# Design review: an antibody Fv against a SnoaL-like domain-containing protein

Target, a SnoaL-like domain-containing protein: MSLEQNKNRAIAFYEMAYNGNPKKAIENFVGKEYIQHNPHVEDGTLGFINYFERMHAEYPNKSIEFVRCIAEGDLVALHTHQTWPDQDEYVTMDFFKFDDNGKICEHWDVIQQISKVSKNLNTMY

Starting Fv, numbered sequentially along each chain: VH: QVQLVQSGAEVKKPGASVKVSCKAFGYKVTIGYIHWVRQAPGQGLEWVGWIHFKVGVTNYAQKFQGRVTMTRDTSISTAYMELSRLRSDDTAVYYCARGQWMIGPFDIWGQGTMVTVSS VL: DIQMTQSPSSVSASVGDRVTIACRASESIRNELNWYQQRPGKAPQLLIYAFRNLQSGVPSRFSGSGSGTDFTLTINSLQPEDFATYYCQQSVSLNTTFGGGTKLEIK

In silico complex, binder last:
């Protein structure tokens, strides 16, 4: 499977989940297992679904913007800018690992709240 | 008013290339996708591919892989489709269309660009 | 790729008639079916999305139904502006596909 296809799959997966369709995202893009490294999310596909369903019920107007996407080997890295209700903003860096069938099987992230104070004139995204 | 405006008709010889432009007005194009769909005379709609406007990732229908290149210029809100090694069966109207999501309906369409390939 | 088959390929009808157009997918597309209307010489326009939801500005005489593999577009009480070609589209996969179209002609 091409690196470009894996980039497209990672973006589609996250877009679908953030837009309130985490079950469909799992069905379309995840294979046999989903290993989660975010300590706020339960492991496995059910953990992912439960987390995003609760999040969508509580925050239906949250948004995600994809800023950068790179791929190498079986990994895709996404750089996102997210806006949450009550005007919280975050940047994330997410790694998705793909199996030999082009399915997502493992996820890591770091999440940083956007600072209102900066030593430069540039955004965090 | 939200709209997509395409470049004018093109006449090309077999073996040449064509580059069609699609300029977006009245909405934030950076959070969405531009799809390209073609329609040969008297025929149905055929999806060519899409580009994510901000990130620049692309996906092409297998039939066009290796001959099509989709690009964009974010500074002028314009997407491009270039089709190379043209042949007579590439004669069609080429539409651009907006997709809010990578997988979803196309809610805004450009007016179409007629590309004629003749020897 | 998911193949989309429309029937009939054409239909003749009169103003005021009720018309039904079918679309069948080669595999389940759940509810991810969209309908477009294309008048001669014009670009397609989105009519219905997610099999049954009318796009803004679309008259209520249009309706969509179905699920899984079999979907239907219904036009109640045809108007002169409804004579056009109608296309279905699956948007469940990364490689979207269209049906072959149904031309609705005035009798």
């Amino acid at each position: 499977m091409s690196l470009e296809q894996n980039k497209n799959r990672a973006i589609a997966f996250y877009e679908m989940a953030y837009n309130g369709n985490p079950k469909k995202a799992i069905e379309n893009f995840v294979g046999k297992e989903y290993i989660q490294h975010n300590p706020h999310v339960e492991d496995g596909t059910l953990g992912f679904i439960n987390y995003f369903e609760r999040m969508h019920a509580e925050y239906p107007n949250k948004s995600i913007e994809f800023v950068r996407c790179i791929a190498e080997g079986d990994l895709v890295a996404l750089h996102t800018h997210q806006t949450w209700p009550d005007q919280d903003e975050y940047v994330t860096m997410d790694f998705f690992k793909f199996d030999d069938n082009g399915k997502i099987c493992e996820h890591w992230d770091v999440i940083q709240q956007i600072s209102k104070v900066s030593k430069n004139l540039n955004t965090m995204y | 008013q939200v709209q997509l405006v395409q470049s004018g008709a093109e006449v090309k010889k077999p073996g040449a290339s064509v580059k069609v432009s699609c300029k977006a007005f009245g909405y934030k194009v950076t959070i969405g996708y531009i799809h390209w769909v073609r329609q040969a005379p008297g025929q149905g709609l055929e999806w060519v591919g899409w580009i994510h406007f901000k990130v620049g990732v692309t996906n092409y229908a297998q039939k066009f892989q290796g001959r099509v290149t989709m690009t964009r210029d974010t500074s002028i809100s314009t997407a491009y489709m270039e089709l190379s090694r043209l042949r007579s069966d590439d004669t069609a109207v080429y539409y651009c269309a907006r997709g809010q999501w990578m997988i979803g309906p196309f809610d805004i369409w450009g007016q179409g660009t007629m590309v004629t390939v003749s020897s | 790729d998911i193949q989309m088959t429309q029937s009939p390929s054409s239909v003749s009808a009169s103003v005021g008639d009720r018309v039904t157009i079918a679309c069948r997918a080669s595999e389940s597309i759940r509810n991810e079916l969209n309908w477009y209307q294309q008048r001669p010489g014009k670009a397609p326009q989105l009519l219905i999305y997610a099999f049954r939801n009318l796009q803004s500005g679309v008259p209520s005489r249009f309706s969509g139904s179905g699920s899984g593999t079999d979907f239907t577009l219904t036009i109640n009480s045809l108007q002169p502006e409804d004579f056009a070609t109608y296309y279905c589209q699956q948007s469940v996969s990364l490689n979207t596909t269209f049906g072959g179209g149904t031309k609705l002609e005035i009798k």

All structures and binding effects here are computed estimates that await experimental confirmation.

## Trial 1: Light-chain position 32

With tyrosine in place of light-chain Glu32, predicted affinity falls. The glutamate forms a salt bridge with target Lys24, which a neutral ring cannot reproduce. The variant has no reliable pose, so what tyrosine does instead is unclear. The starting Fv remains the parent sequence.

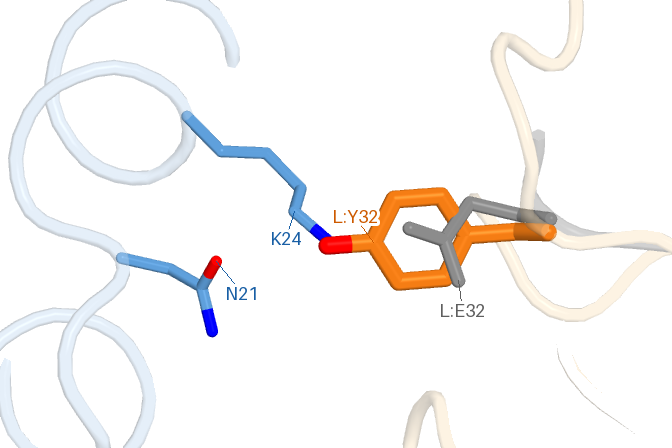
Tyrosine (orange) in place of light-chain Glu32 (gray), overlaid on the parent pose, with target Asn21 and Lys24 (blue). In every panel, a dashed line is a polar contact in that particular model; the text goes by what most predictions agree on, which may be fewer bonds.

## Trial 2: Heavy-chain position 99

With glutamine in place of heavy-chain Gly99, the binder likely ranks below the parent sequence. This glycine has no consistent target contact, so contacts do not explain the loss. A side chain here may disturb the shape of CDR-H3.

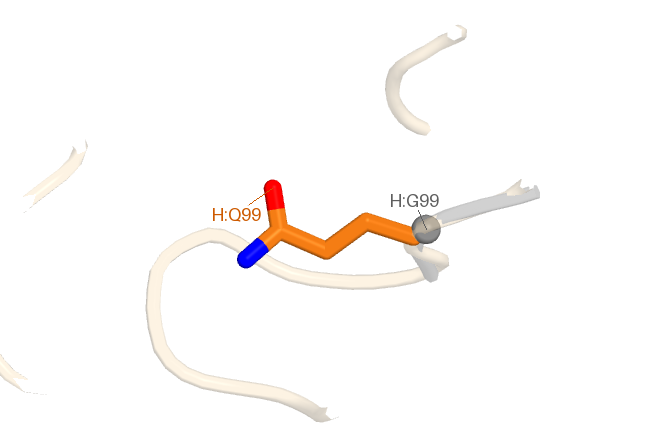
Glutamine in place of heavy-chain Gly99, overlaid on the parent pose, with no target residue near enough to draw.

## Trial 3: Heavy-chain position 59

The variant with aspartate in place of heavy-chain Asn59 is predicted to be a worse binder than the parent sequence. The asparagine, in CDR-H2, only grazes target Asn8. The new contacts are uncertain, but the similar size of the two side chains suggests that charge or the lost amide matters.

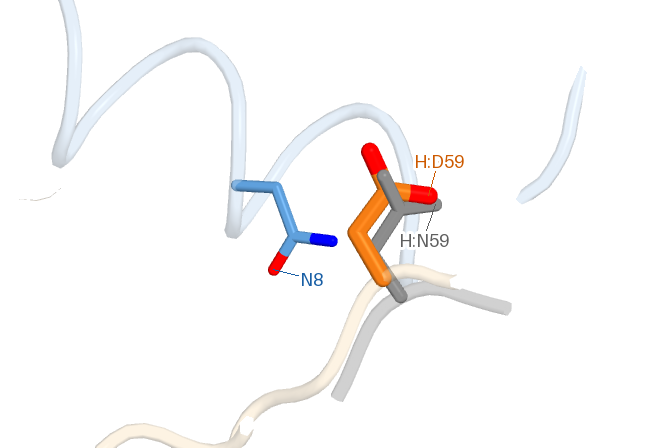
Aspartate in place of heavy-chain Asn59, with target Asn8.

## Trial 4: Heavy-chain position 54

With tryptophan in place of heavy-chain Lys54, the target is expected to be engaged less well. The lysine pairs with target Glu65 on a strand. Trading that salt bridge for a bulky, uncharged ring plausibly costs binding, though the variant cannot be placed reliably.

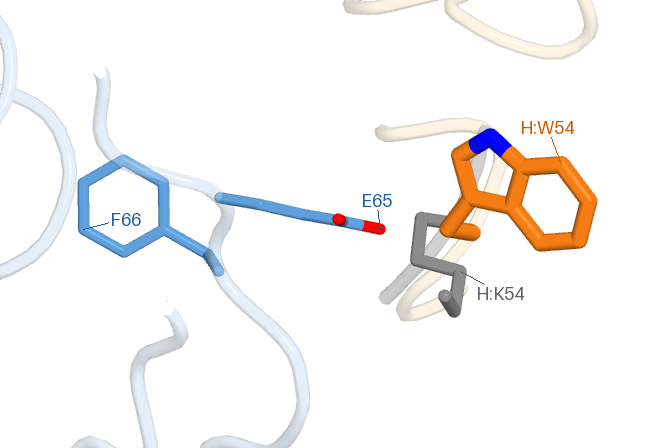
Tryptophan in place of heavy-chain Lys54, overlaid on the parent pose, with target Glu65 and Phe66.

## Trial 5: Heavy-chain position 103

The variant with valine in place of heavy-chain Ile103 shows poorer computed binding. The isoleucine, in CDR-H3, rests against Met16 on a target helix. Valine is one carbon smaller and may fill that space less well, although its placement is unresolved.

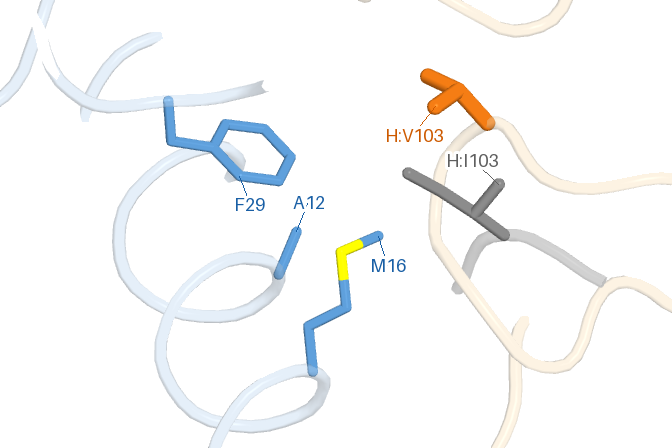
Valine in place of heavy-chain Ile103, with target Ala12, Met16 and Phe29.

## Trial 6: Heavy-chain position 103

Leucine in place of heavy-chain Ile103 is predicted to make the Fv bind worse, and yields no dependable pose. Leucine matches isoleucine in size but branches farther from the backbone. Together with the valine result, this suggests that the fit against target Met16 depends on both size and shape.

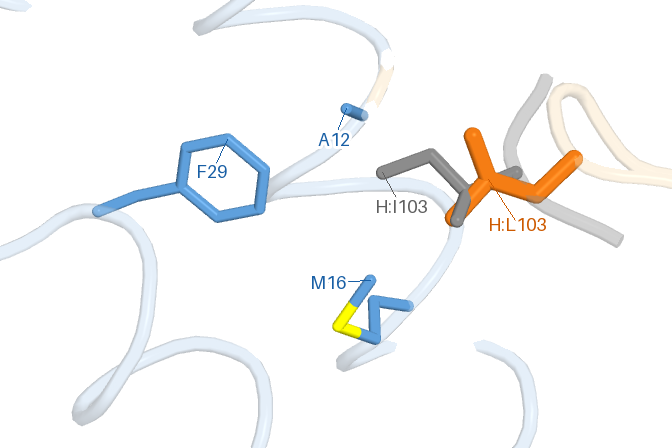
Leucine in place of heavy-chain Ile103, with target Ala12, Met16 and Phe29.

## Trial 7: Heavy-chain positions 54 and 59

With tyrosine in place of heavy-chain Lys54 and arginine in place of heavy-chain Asn59, modelled affinity drops. One mutation removes the salt bridge to target Glu65, and the other replaces a small amide near target Asn8 with a long, positive side chain. The new geometry is uncertain, and their effects cannot be separated.

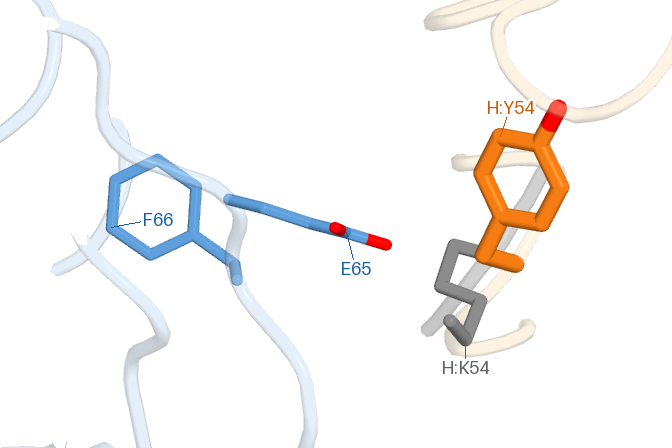
Tyrosine in place of heavy-chain Lys54, overlaid on the parent pose, with target Glu65 and Phe66.

## Trial 8: Heavy-chain position 59

With isoleucine in place of heavy-chain Asn59, the Fv probably ranks behind the parent sequence. No trustworthy pose shows what becomes of the light contact with target Asn8. Since aspartate also loses, this site may prefer a neutral, polar side chain.

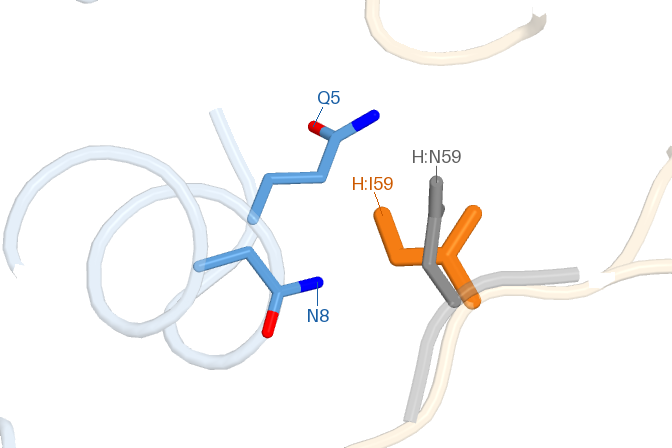
Isoleucine in place of heavy-chain Asn59, with target Gln5 and Asn8.

## Trial 9: Heavy-chain positions 59 and 102

Leucine in place of heavy-chain Asn59 and tryptophan in place of heavy-chain Met102 give a worse predicted binder. The methionine lies against target Asn8, Ile11 and Ala12, and its backbone hydrogen-bonds to target Glu15. A rigid indole may fit this helix poorly, but the pose is unresolved and either mutation could be responsible.

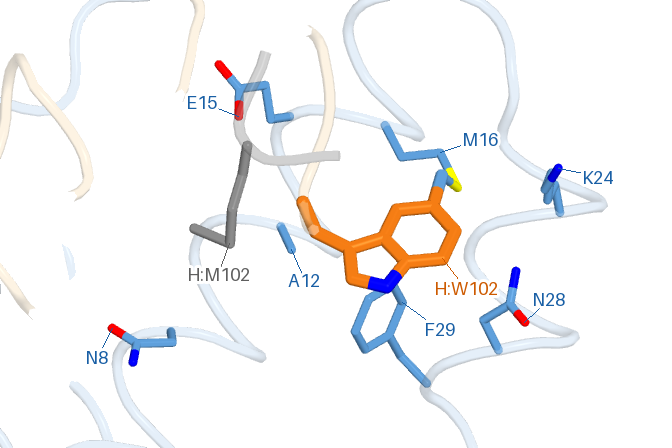
Tryptophan in place of heavy-chain Met102, with target Asn8, Ala12, Glu15, Met16, Lys24, Asn28 and Phe29.

## Trial 10: Light-chain position 30

With aspartate in place of light-chain Arg30, the target is predicted to be engaged better than by the parent sequence. Reversing the charge moves this CDR-L1 salt bridge from target Glu27 to target Lys24, which may be the more favorable partner. Elsewhere, heavy-chain Val55 gains contact with target Cys69, which could also contribute. Light-chain Asp30 is carried forward.

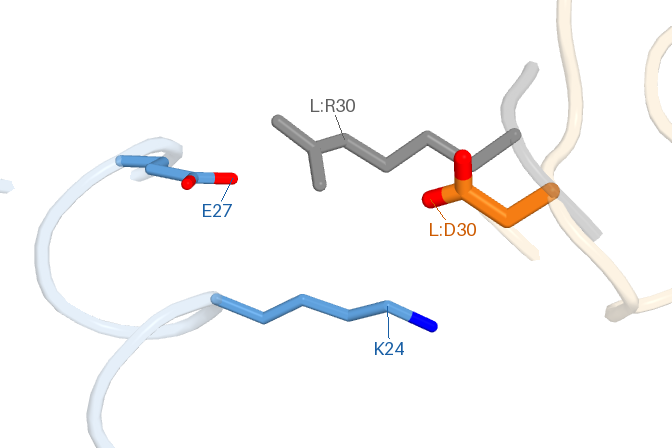
Aspartate in place of light-chain Arg30, with target Lys24 and Glu27.

## Trial 11: Heavy-chain position 57 and light-chain position 31

The variant with glutamate in place of heavy-chain Val57 and tryptophan in place of light-chain Asn31 shows much poorer predicted binding. The valine sits against target Lys7 and Ile11, whereas the asparagine has no stable target contact. Burying a charge there may be costly, but the pose is unreliable and neither mutation is isolated.

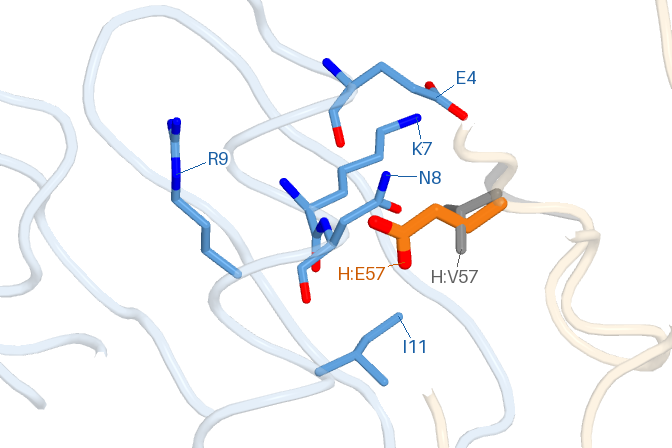
Glutamate in place of heavy-chain Val57, overlaid on the parent pose, with target Glu4, Lys7, Asn8, Arg9 and Ile11.

## Trial 12: Heavy-chain position 33 and light-chain position 94

Phenylalanine in place of heavy-chain Tyr33 and arginine in place of light-chain Leu94 are expected to make the Fv bind far worse. Phenylalanine lacks the hydroxyl for tyrosine's hydrogen bond to target Glu15, and arginine adds length and charge where leucine just brushes target Ala12. Either could hurt, and the new contacts are unknown.

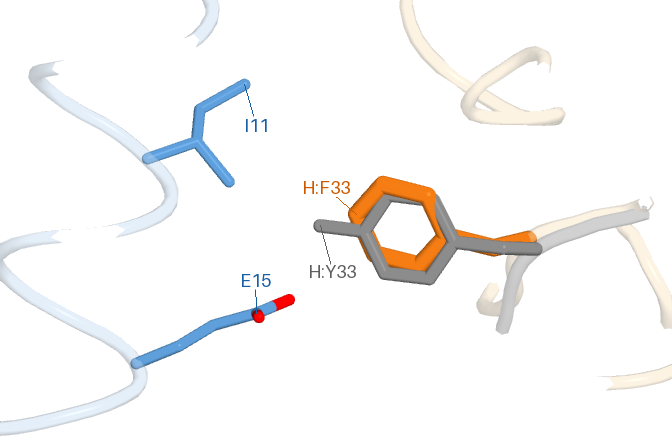
Phenylalanine in place of heavy-chain Tyr33, overlaid on the parent pose, with target Ile11 and Glu15.

## Trial 13: Heavy-chain position 101

With serine in place of heavy-chain Trp101, computed affinity falls sharply. The indole lies against target Glu15 and Asn19, a surface that serine is probably too small to cover. No dependable pose emerges, and the parent sequence stands.

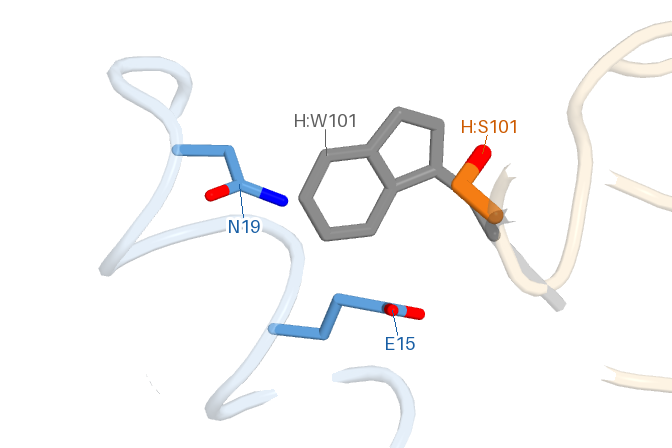
Serine in place of heavy-chain Trp101, with target Glu15 and Asn19.

## Trial 14: Heavy-chain position 101 and light-chain position 32

With serine in place of heavy-chain Trp101 and tyrosine in place of light-chain Glu32, the binder is predicted to rank far above the parent sequence. The serine loses target Asn19 and only skims target Glu15. The tyrosine exchanges the salt bridge to target Lys24 for a hydrogen bond to Asn21 in a target loop.

Other contacts shift too. Heavy-chain Val55 gains target Val67 and Arg68 while losing Cys69, heavy-chain Val57 gains target Asn8, and heavy-chain Met102 leaves target Asn8 and Ile11.

Each mutation loses when tried singly, so context matters. Removing the indole may let the Fv settle where tyrosine becomes useful. Comparison with trial 13 shows that tyrosine rescues the serine variant, but trial 1 lacks light-chain Asp30, so whether serine is needed remains open. Both mutations are carried forward.

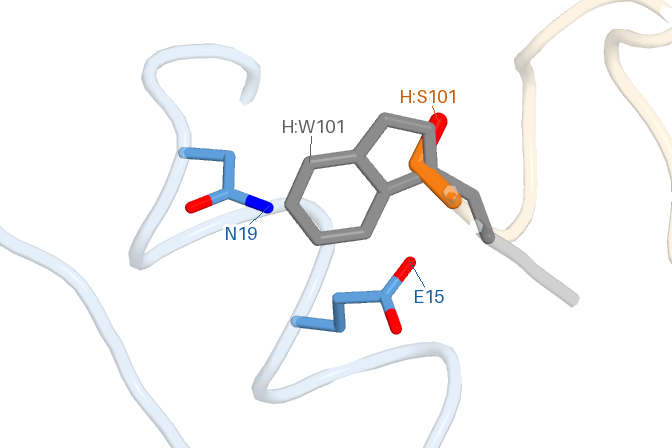
Serine in place of heavy-chain Trp101 in the paired variant, with target Glu15 and Asn19.

## Trial 15: Heavy-chain position 102

The variant with isoleucine in place of heavy-chain Met102 is modelled as a better binder than the parent sequence. It keeps the contact with target Ala12 and the backbone hydrogen bond to target Glu15, and adds packing against target Glu15 and Met16. A compact, branched hydrophobe seems to suit this helix better than flexible methionine. The mutation joins the parent sequence.

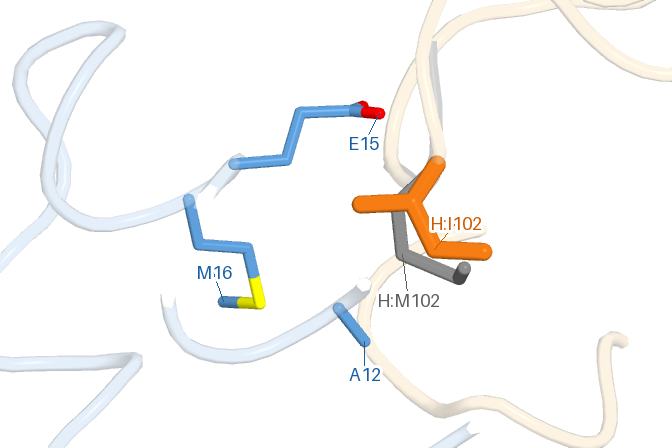
Isoleucine in place of heavy-chain Met102, with target Ala12, Glu15 and Met16.

## Trial 16: Heavy-chain position 102

With glutamate in place of heavy-chain Ile102, predicted engagement of the target is far weaker. The pose is uncertain, but a carboxylate would probably suit the isoleucine's partners badly: target Ala12 and Met16 are nonpolar, and target Glu15 is also negative. Isoleucine stays.

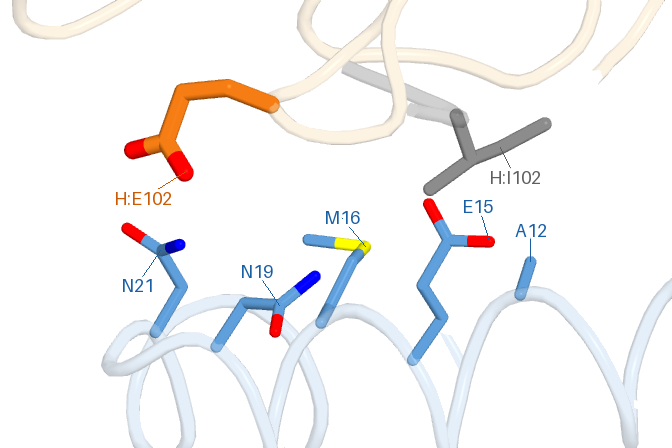
Glutamate in place of heavy-chain Ile102, overlaid on the parent pose, with target Ala12, Glu15, Met16, Asn19 and Asn21.

## Trial 17: Heavy-chain position 57

The variant with lysine in place of heavy-chain Val57 shows far poorer modelled binding. The valine nestles among target Lys7, Asn8, Ile11 and Cys69, while lysine cannot be placed reliably. This site appears intolerant of long, charged side chains, which also fits trial 11. Valine stays.

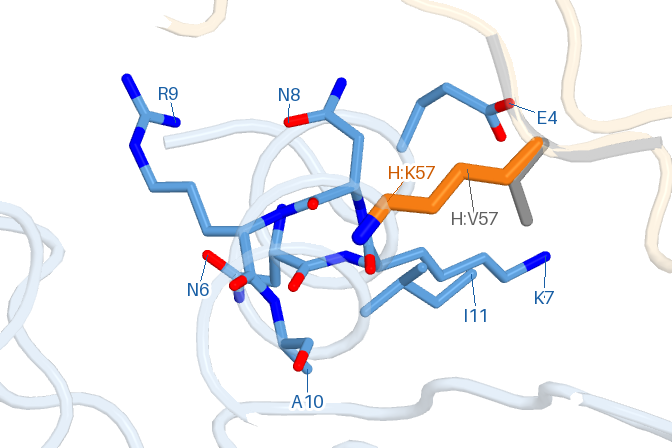
Lysine in place of heavy-chain Val57, overlaid on the parent pose, with target Glu4, Lys7, Asn8, Ile11 and their neighbors.

## What this target wants from a binder

The best design is the trial 15 variant, predicted to bind far better than the start. It carries heavy-chain Ser101 and Ile102 with light-chain Asp30 and Tyr32.

Its sequence: VH: QVQLVQSGAEVKKPGASVKVSCKAFGYKVTIGYIHWVRQAPGQGLEWVGWIHFKVGVTNYAQKFQGRVTMTRDTSISTAYMELSRLRSDDTAVYYCARGQSIIGPFDIWGQGTMVTVSS VL: DIQMTQSPSSVSASVGDRVTIACRASESIDNYLNWYQQRPGKAPQLLIYAFRNLQSGVPSRFSGSGSGTDFTLTINSLQPEDFATYYCQQSVSLNTTFGGGTKLEIK

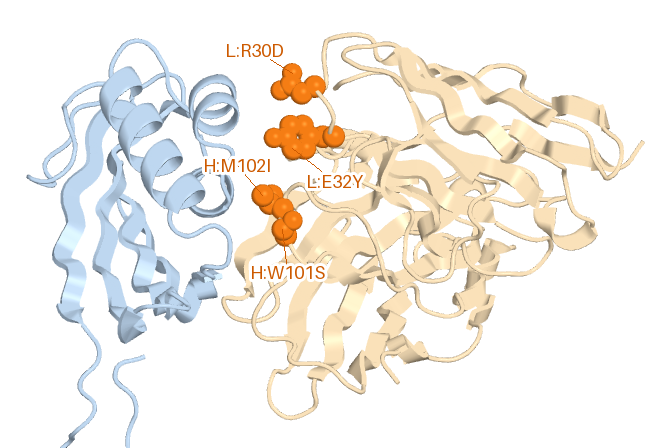
The whole final complex, with the target pale blue, the binder pale orange and side chains that differ from the start as orange spheres.

In this confidently modelled interface, the predictions favor medium-sized, branched hydrophobes against the target's helical surface. Heavy-chain Ile102 covers target Ala12, Glu15 and Met16, heavy-chain Ile103 meets target Met16 and Asn21, and heavy-chain Val57 sits by target Ile11. Heavy-chain Val55 extends the packing to the target strand from Phe66 to Cys69.

Polar contacts surround these residues. Heavy-chain Tyr33 hydrogen-bonds to target Glu15, and heavy-chain Thr58 to target Glu4 and Asn8. Target Glu65 now pairs with heavy-chain Lys28 and Thr30, while heavy-chain Lys54 rests against target Val67. The predictions favor an acid at light-chain position 30 facing target Lys24, despite the like charge of nearby target Glu27. They favor light-chain Tyr32, bonded to target Asn21, when light-chain Asp30 and heavy-chain Ser101 accompany it, so these three are best kept together.

On the heavy chain, the predictions argue against charge at positions 57 and 102, even conservative replacements for Ile103, an aromatic ring at position 54, and the substitutions tried for Asn59 and Gly99.